Changing a nanobody against an Hpt domain

The target was an Hpt domain-containing protein from Chitinibacteraceae, with this sequence: MGVEQDALRPALLDAELASVERALTEVRMQIGMDLRAELLGAFLPLLQETMQRLPVALAAGEAEQAVRYAHKLKGAALQLGAGQLADGCRQIEAAARGGLLDTAAAALPRVLQLGHGLLSRLKSQ

The starting binder was this nanobody: QVQLVETGGGLVQPGGSLRLSCTASGFTGNYPVATWYRQAPGKQRELVAVIVSSNGRTNYTDSVRGRFTISRDNTKNMVYLQMNSLKPEDTAVYYCNVFGADSWGQGTQVTVSS

This is the structural model for those sequences.
């Protein structure tokens, strides 16, 4: 079974998007305010910056910087229900804190694929 | 990295007041949304109040509306929860949160008891 393991499958991105939409709906239902614009307005620039900067920090061996980028995106992703993205960020953060930059770099492709997919789909809203 | 520190809890009699404070250290920008949650023993954490930083809009869960006020001090980058007319049902650990935080603080215990 020679299936390409690095490609983001469309079903995984769709599930992540559905989870984000559920989280936004839950906030609206619980507090009576639609906060989509405010939360995505903070999240999408952070996501875009992280997609640009995190690979550079890892390639340059800048472990502390990689930890900061991964940690910040992890927190925002958790609050928006993007659990798969948050898990990828958690793996990069943990590996970089331990100085295991090859391990951190191995987790990066999935984070980038999920991040770019989320950027594309959520900006068109 | 953002660390959340809640202060201002304590023991108060029914009808009393407390003001909770939330400091989010390690973050240099404005938070788009800040919230207060609470968790009573054996219960799930519940949303209490929210404030939108850009325009100051607020909202509250029904059980605290009219009694609690969330606010932000623009000069100190702090978030507050003024709690008036406290009831025993308000007894809980109170947590703040800001968008972008990946963990909870330790919270601050509020106990309303005669």
């Amino acid at each position: 079974m020679g299936v390409e393991q690095d490609a983001l499958r469309p079903a995984l991105l769709d599930a992540e998007l559905a989870s984000v939409e559920r989280a936004l709906t839950e906030v609206r239902m619980q507090i009576g305010m639609d906060l989509r614009a405010e939360l995505l307005g903070a999240f999408l620039p952070l996501l875009q910056e992280t997609m640009q900067r995190l690979p550079v920090a890892l390639a340059a061996g800048e472990a502390e910087q990689a930890v900061r980028y991964a940690h910040k995106l992890k927190g925002a992703a958790l609050q928006l229900g993007a659990g798969q993205l948050a898990d990828g960020c958690r793996q990069i953060e943990a590996a970089a804190r331990g100085g295991l930059l090859d391990t951190a770099a191995a987790a990066l492709p999935r984070v980038l694929q999920l991040g770019h997919g989320l950027l594309s789909r959520l900006k068109s809203q | 990295q953002v660390q959340l520190v809640e202060t201002g809890g304590g023991l108060v009699q029914p009808g009393g007041s407390l003001r909770l404070s939330c400091t989010a250290s390690g973050f240099t920008g404005n938070y788009p949304v800040a919230t207060w949650y609470r968790q009573a023993p054996g219960k799930q954490r519940e949303l209490v109040a929210v404030i939108v930083s850009s325009n100051g809009r607020t909202n509250y869960t029904d059980s605290v509306r009219g009694r609690f006020t969330i606010s932000r001090d623009n000069t100190k980058n702090m978030v507050y929860l003024q709690m008036n007319s406290l009831k025993p049902e308000d007894t809980a650990v109170y947590y703040c949160n800001v968008f972008g935080a990946d963990s909870w603080g330790q919270g601050t215990q509020v106990t309303v008891s005669s």

The site was mostly helical. The target's Ile31, Met33 and Leu35 offered greasy side chains in and around a loop. Beyond Glu38 lay a hydrophobic patch of Leu39, Ala42, Phe43, Ala76 and Leu80, bordered by Gln79 and Lys72.

All structures and binding effects here were computed, and none was measured. We'll number each chain sequentially, without an antibody scheme, and call the best design so far the parent. Changes were always in the binder, and the residues they touched were the target's.

We begin in CDR2. For Val50 to Met, the model expected binding to fall sharply. Valine had rested against Ile31, and the variant could not be placed reliably. Methionine is also hydrophobic, so its extra length was the likelier problem.

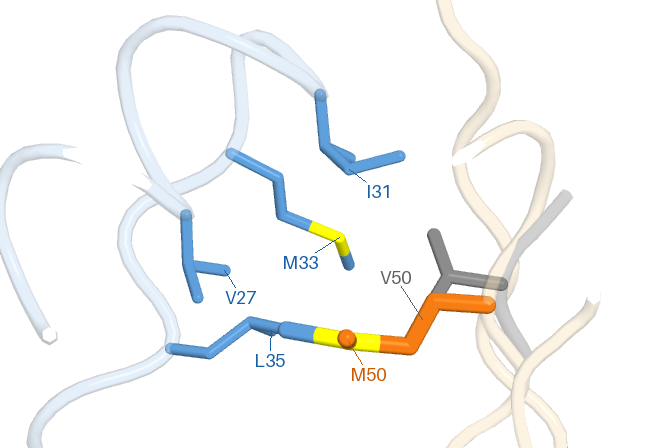
Val50 to Met near Val27, Ile31, Met33 and Leu35, with the old side chain gray, the new one orange and the target blue. Dashes in these pictures mark polar contacts in a single prediction; only those that persist from model to model count as bonds in the text.

Next came Asn97 to Asp, in CDR3. So, variant versus parent: they were predicted to bind about the same. Asparagine had hydrogen-bonded to Gln79, which aspartate only grazed, so that bond seemed to contribute little. The parent stayed.

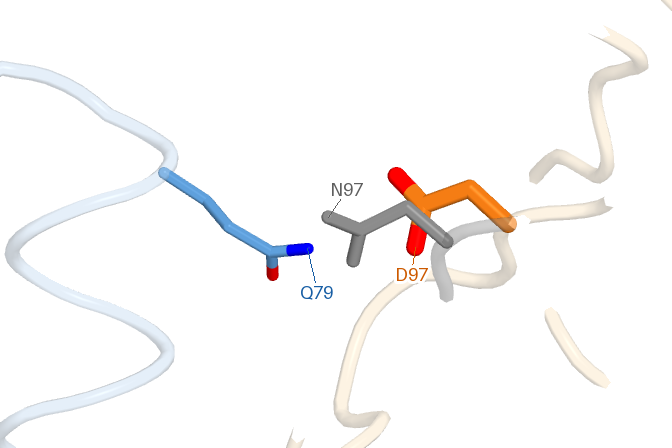
Asn97 to Asp beside the target's Gln79.

When Val33 to Ile was applied in CDR1, predicted binding persisted essentially unchanged. Both side chains lay against Leu35 and Leu39. The added carbon found no new partner, and valine stayed.

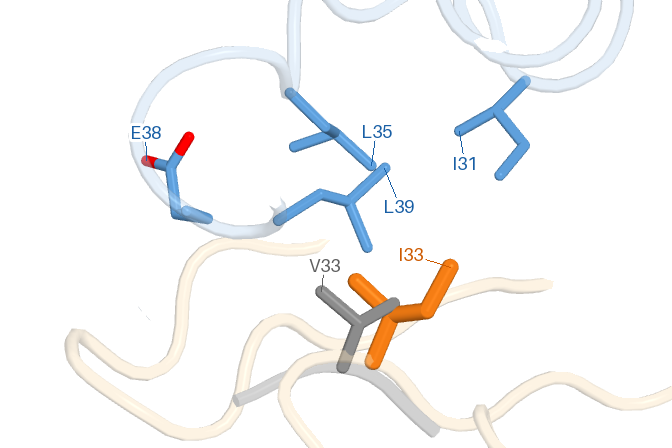
Val33 to Ile near Ile31, Leu35, Glu38 and Leu39.

In the CDR1 variant combining Asn30 to Asp, Pro32 to Thr and Ala34 to Gly, predicted recognition of the target was poorer. Only the proline had made a steady contact, with Ala42, and the variant had no dependable placement. Losing proline and gaining glycine might have loosened the loop, but no single change could be blamed.

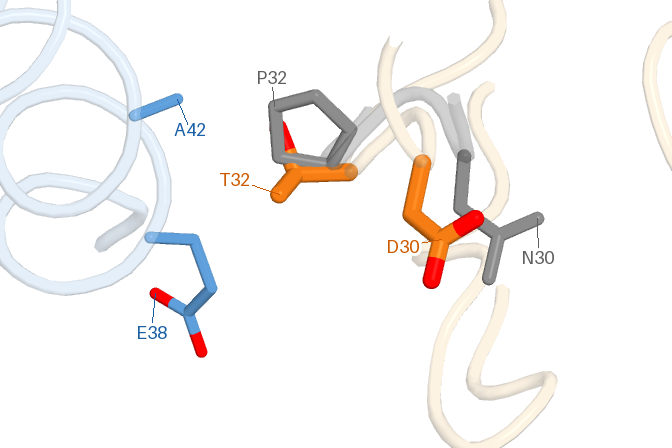
Pro32 to Thr and Asn30 to Asp, laid onto the parent's pose, near Glu38 and Ala42.

Taken as a set, Pro32 to Val with the CDR2 changes Asn55 to Asp and Thr58 to Ser gave a variant expected to bind about as tightly as the parent. Valine kept Ala42 and added Glu38. Position 55 still had no steady partner, and 58 still just brushed Met33. Proline was apparently dispensable, but the set was not kept.

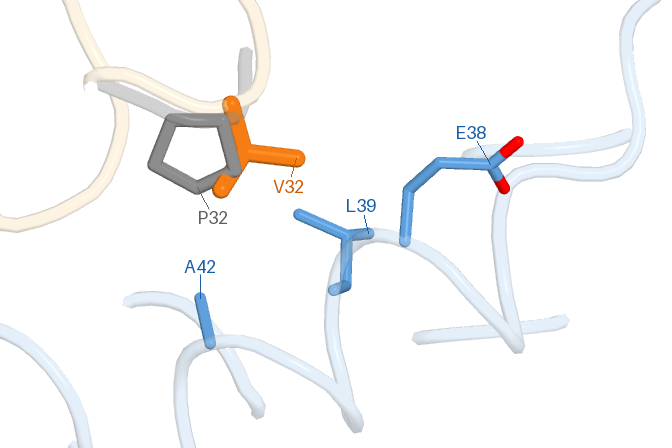
Pro32 to Val near Glu38, Leu39 and Ala42.

With Arg57 to Leu in CDR2, plus Gly100 to Gln and Asp102 to Asn in CDR3, the predicted grip loosened greatly. Arg57 had leaned on Met33, Gly100 had skimmed the helix around Gly75, and Asp102 had a hydrogen bond to His71 and a salt bridge to Lys74. No clear binding arrangement remained. Lost charge or crowding at the former glycine could have contributed.

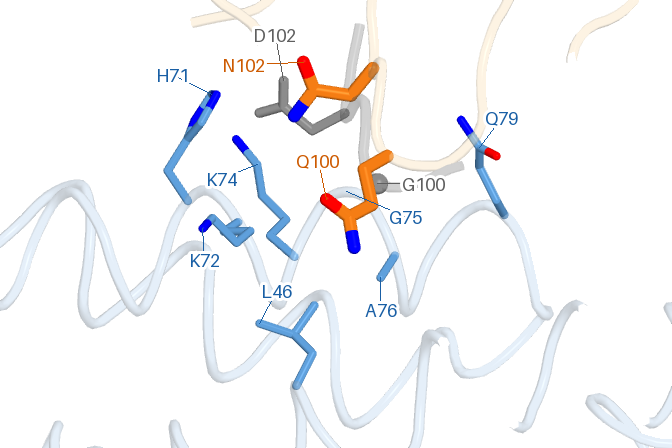
Asp102 to Asn and Gly100 to Gln near His71, Lys72, Lys74, Gly75 and Gln79.

For Phe99 to Asn, in CDR3, the model expected a steep drop in binding. The ring had covered Leu39, Ala42, Phe43, Ala76, Gln79 and Leu80, and the variant could not be positioned with confidence. A small polar amide was presumably a poor cover for so greasy a patch.

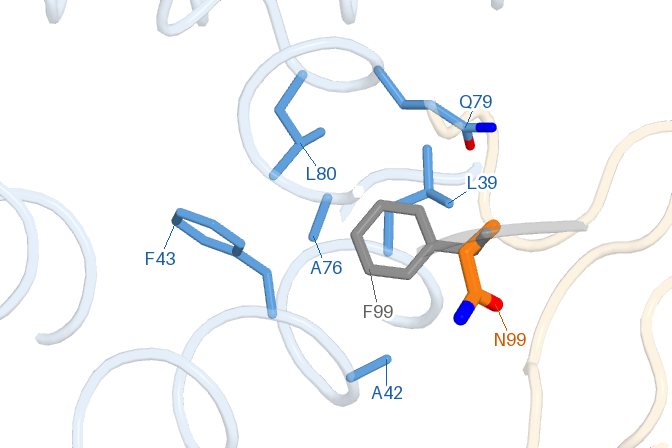
Phe99 to Asn, laid onto the parent's pose, near Leu39, Ala42, Phe43, Ala76, Gln79 and Leu80.

The next round combined Gly29 to Ser, Pro32 to Val and Val33 to Phe in CDR1. Against the parent, this variant was predicted to bind tighter. Ser29, like the glycine, had no steady partner. Position 32 moved from Ala42 to Glu38 and Leu39, while Phe33 kept Leu35 and traded Leu39 for Val27 and Ile31. Elsewhere, Val52 gained Met33 and Leu35, Asn55 hydrogen-bonded to Glu38, and Phe99 left Ala42 and Ala76. The ring's reach plausibly helped, though this round could not divide the credit. All three changes went into the new parent.

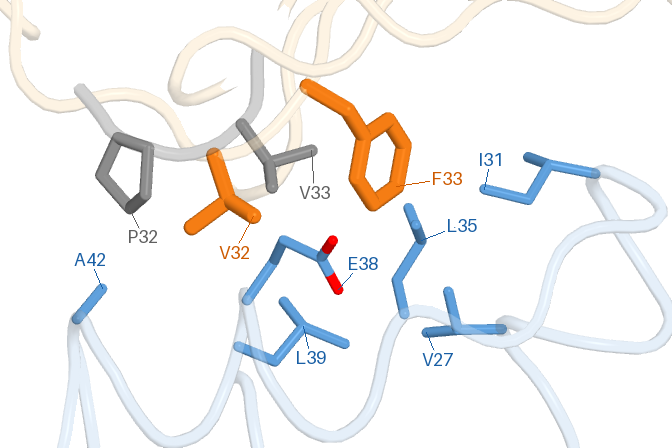
Val33 to Phe and Pro32 to Val near Val27, Ile31, Leu35, Glu38, Leu39 and Ala42.

When Val52 to Thr was applied in CDR2, predicted binding strengthened. Valine had touched Met33, Leu35 and Glu38, whereas threonine here kept only Glu38. Arg57 gained a hydrogen bond to the backbone of Asp34, and Phe99 lost Leu80. A hydroxyl may have suited the acidic neighbour better than a methyl did. Thr52 was carried forward.

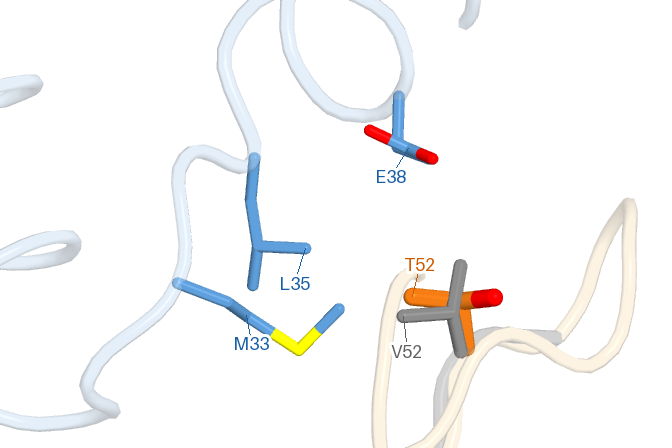
Val52 to Thr near Met33, Leu35 and Glu38.

In the variant with Phe33 to Glu, Asn59 to Val and Phe99 to Trp, one in each CDR, modelled recognition was far poorer. No trustworthy pose emerged. Glutamate brought charge to the greasy spot around Ile31, valine could not make Asn59's hydrogen bond to the Gly32 backbone, and tryptophan added bulk by Leu39 and Gln79. Any of these might have hurt.

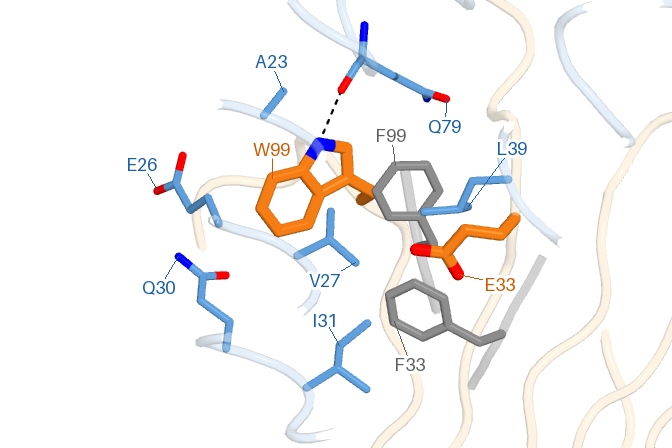
Phe99 to Trp and Phe33 to Glu near Val27, Gln30, Ile31, Leu39 and Gln79.

Taken alone, Phe33 to Trp was expected to bind much less tightly than the parent. The larger ring exchanged Val27, Ile31 and Leu35 for Leu39, and the hydrogen bonds from Asn55 to Glu38 and Arg57 to Asp34 disappeared. It probably could not fit where phenylalanine had sat.

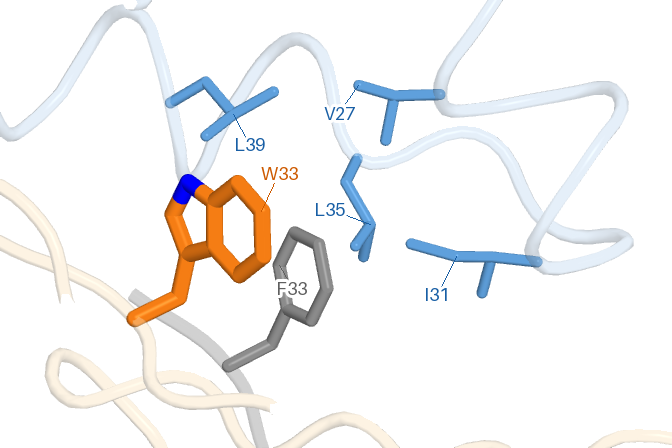
Phe33 to Trp near Val27, Ile31, Leu35 and Leu39.

The predicted grip of the Phe33 to Met variant loosened greatly. Methionine touched Leu35 and Leu39, as the original valine had, but missed Val27 and Ile31, and Asn55 lost its bond to Glu38. Shape appeared to matter here as well as greasiness.

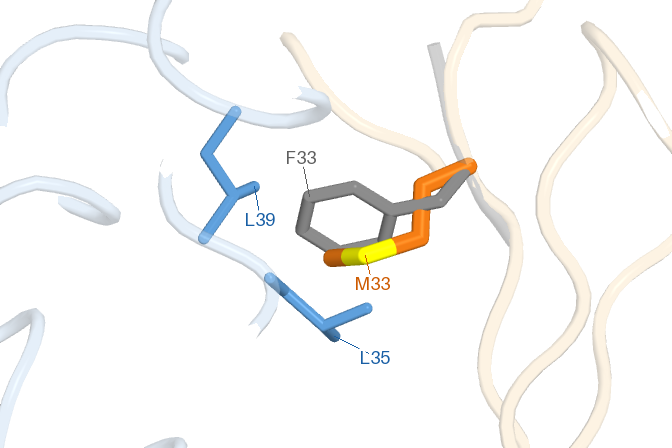
Phe33 to Met, with the old binder laid onto the new pose, near Leu35 and Leu39.

For Asn30 to Leu, in CDR1, the model expected binding to rise. Asparagine had no steady partner. Leucine settled against Ala42, Phe43, Ala76, Gln79 and Leu80, and its backbone hydrogen-bonded to Gln79. Next door, Ser29 now touched Lys72 and Gly75 and bonded to the Lys72 backbone. Leucine seemed to fill the hydrophobic surface that Phe99 had largely vacated, and this variant became the parent.

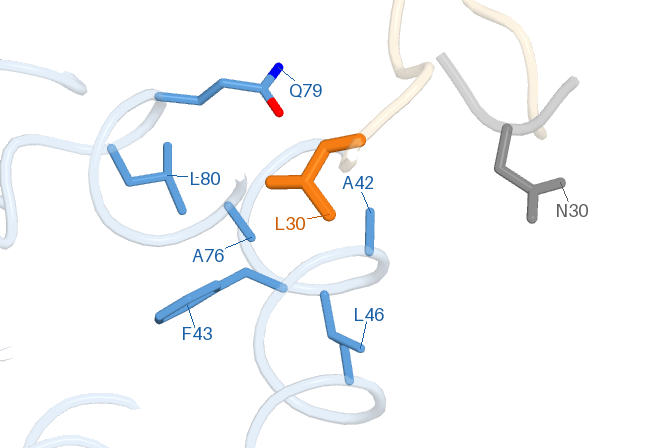
Asn30 to Leu, with the old binder laid onto the new pose, near Ala42, Phe43, Ala76, Gln79 and Leu80.

So, Val50 to Leu in CDR2 versus the parent: the variant was predicted to bind more weakly. Leucine still touched Ile31, but Thr52 lost Leu35, which it had reached in this parent, and Asn59 lost its bond to Gly32. As with methionine, a longer side chain probably pushed its neighbours out of place.

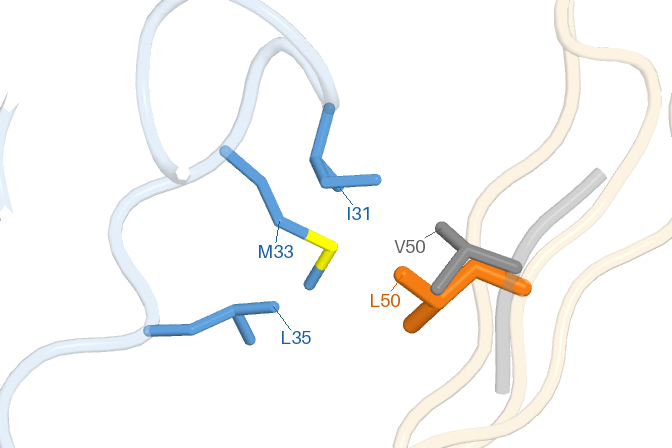
Val50 to Leu near Ile31, Met33 and Leu35.

When Leu30 to Trp, Thr52 to Arg and Phe99 to Gln were applied together, predicted binding weakened drastically. The model found no convincing placement. Both residues covering the patch around Leu80 had changed, one growing bulky and the other polar, and a long arginine had replaced the compact threonine by Leu35 and Glu38. Their effects could not be separated.

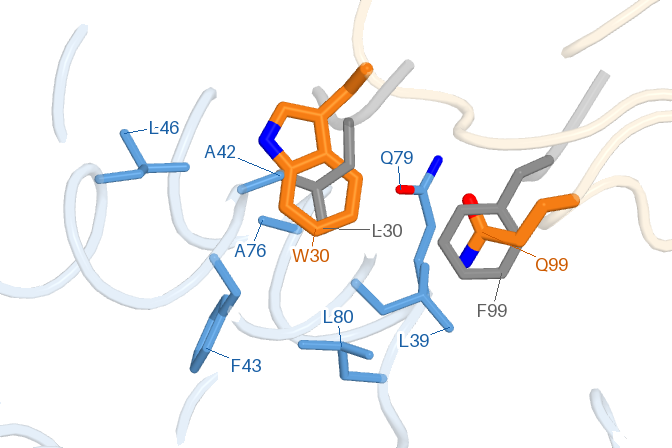
Leu30 to Trp and Phe99 to Gln near Leu39, Ala42, Phe43, Ala76, Gln79 and Leu80.

In the CDR1 variant Val32 to Met, computed recognition was much poorer. Methionine left Glu38 and Leu39 for Phe43 and Ala76, which Leu30 had already covered in the parent. Phe33 picked up Leu39, but Ser29 lost its hold on Lys72 and Gly75. The long chain may have crowded the loop.

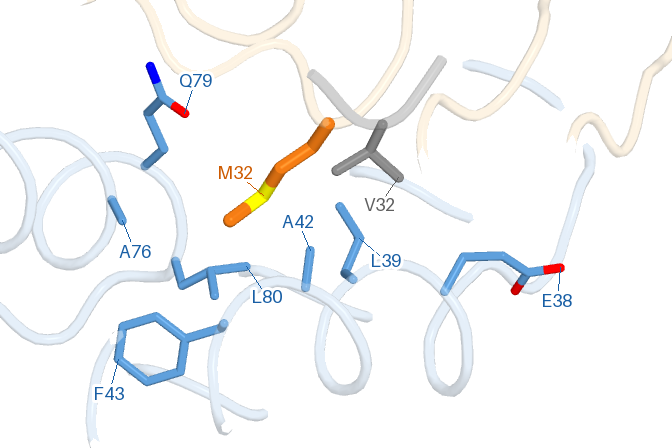
Val32 to Met near Glu38, Leu39, Phe43 and Ala76.

Tried alone again, now alongside Leu30, Phe33 to Trp was expected to bind far less tightly than the parent. This time tryptophan kept Val27 and Leu35 and added Leu39, but it again missed Ile31. Thr52 lost Leu35, and Phe99 lost its backbone bond to Gln79. Once more the ring seemed too large.

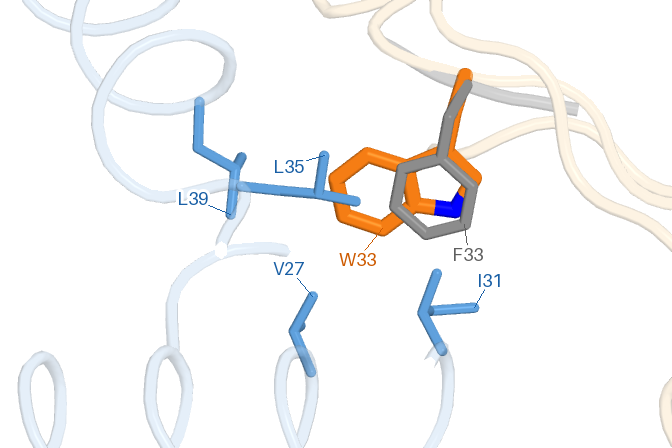
Phe33 to Trp in the Leu30 parent, near Val27, Ile31, Leu35 and Leu39.

The best design overall therefore carried Gly29 to Ser, Asn30 to Leu, Pro32 to Val, Val33 to Phe and Val52 to Thr. It had a confidently modelled interface and was predicted to bind far better than the start.

Its sequence was: QVQLVETGGGLVQPGGSLRLSCTASGFTSLYVFATWYRQAPGKQRELVAVITSSNGRTNYTDSVRGRFTISRDNTKNMVYLQMNSLKPEDTAVYYCNVFGADSWGQGTQVTVSS

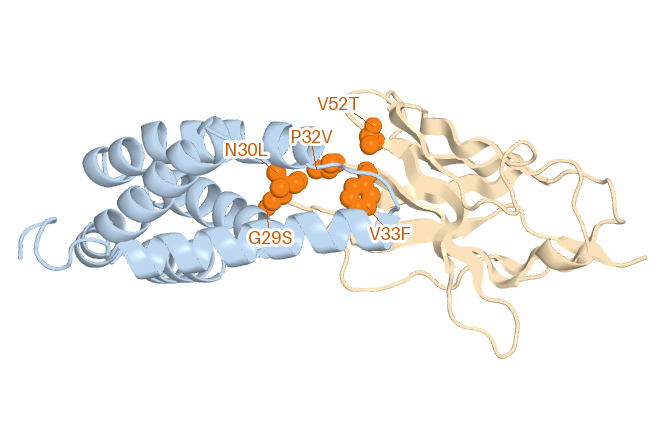
The final complex, with the target pale blue, the binder pale orange and the changed side chains as orange spheres.

What, then, did this target want? The predictions favored hydrophobic side chains of the right size in two places. The binder's Leu30 and Phe99 shared the patch running from the target's Leu39 and Phe43 to Leu80, with a compact Val32 beside them. The binder's Phe33 met Val27, Ile31 and Leu35, with Val50 and the framework's Leu47 also against Ile31.

Around these, the favored design had polar partners. Thr28 bonded to the target's Gln79 and Ser29 to the Lys72 backbone. Glu38 had a small Thr52 against it, a hydrogen bond from Asn55 and a salt bridge from Arg57, while Arg57 and Asn59 held the backbone of the target's loop.

The predictions argued against a small polar residue at binder position 99, longer chains at 32 and 50, and tryptophan or methionine at 33. They favored covering exposed hydrophobic surface without disturbing the hydrogen bonds around it.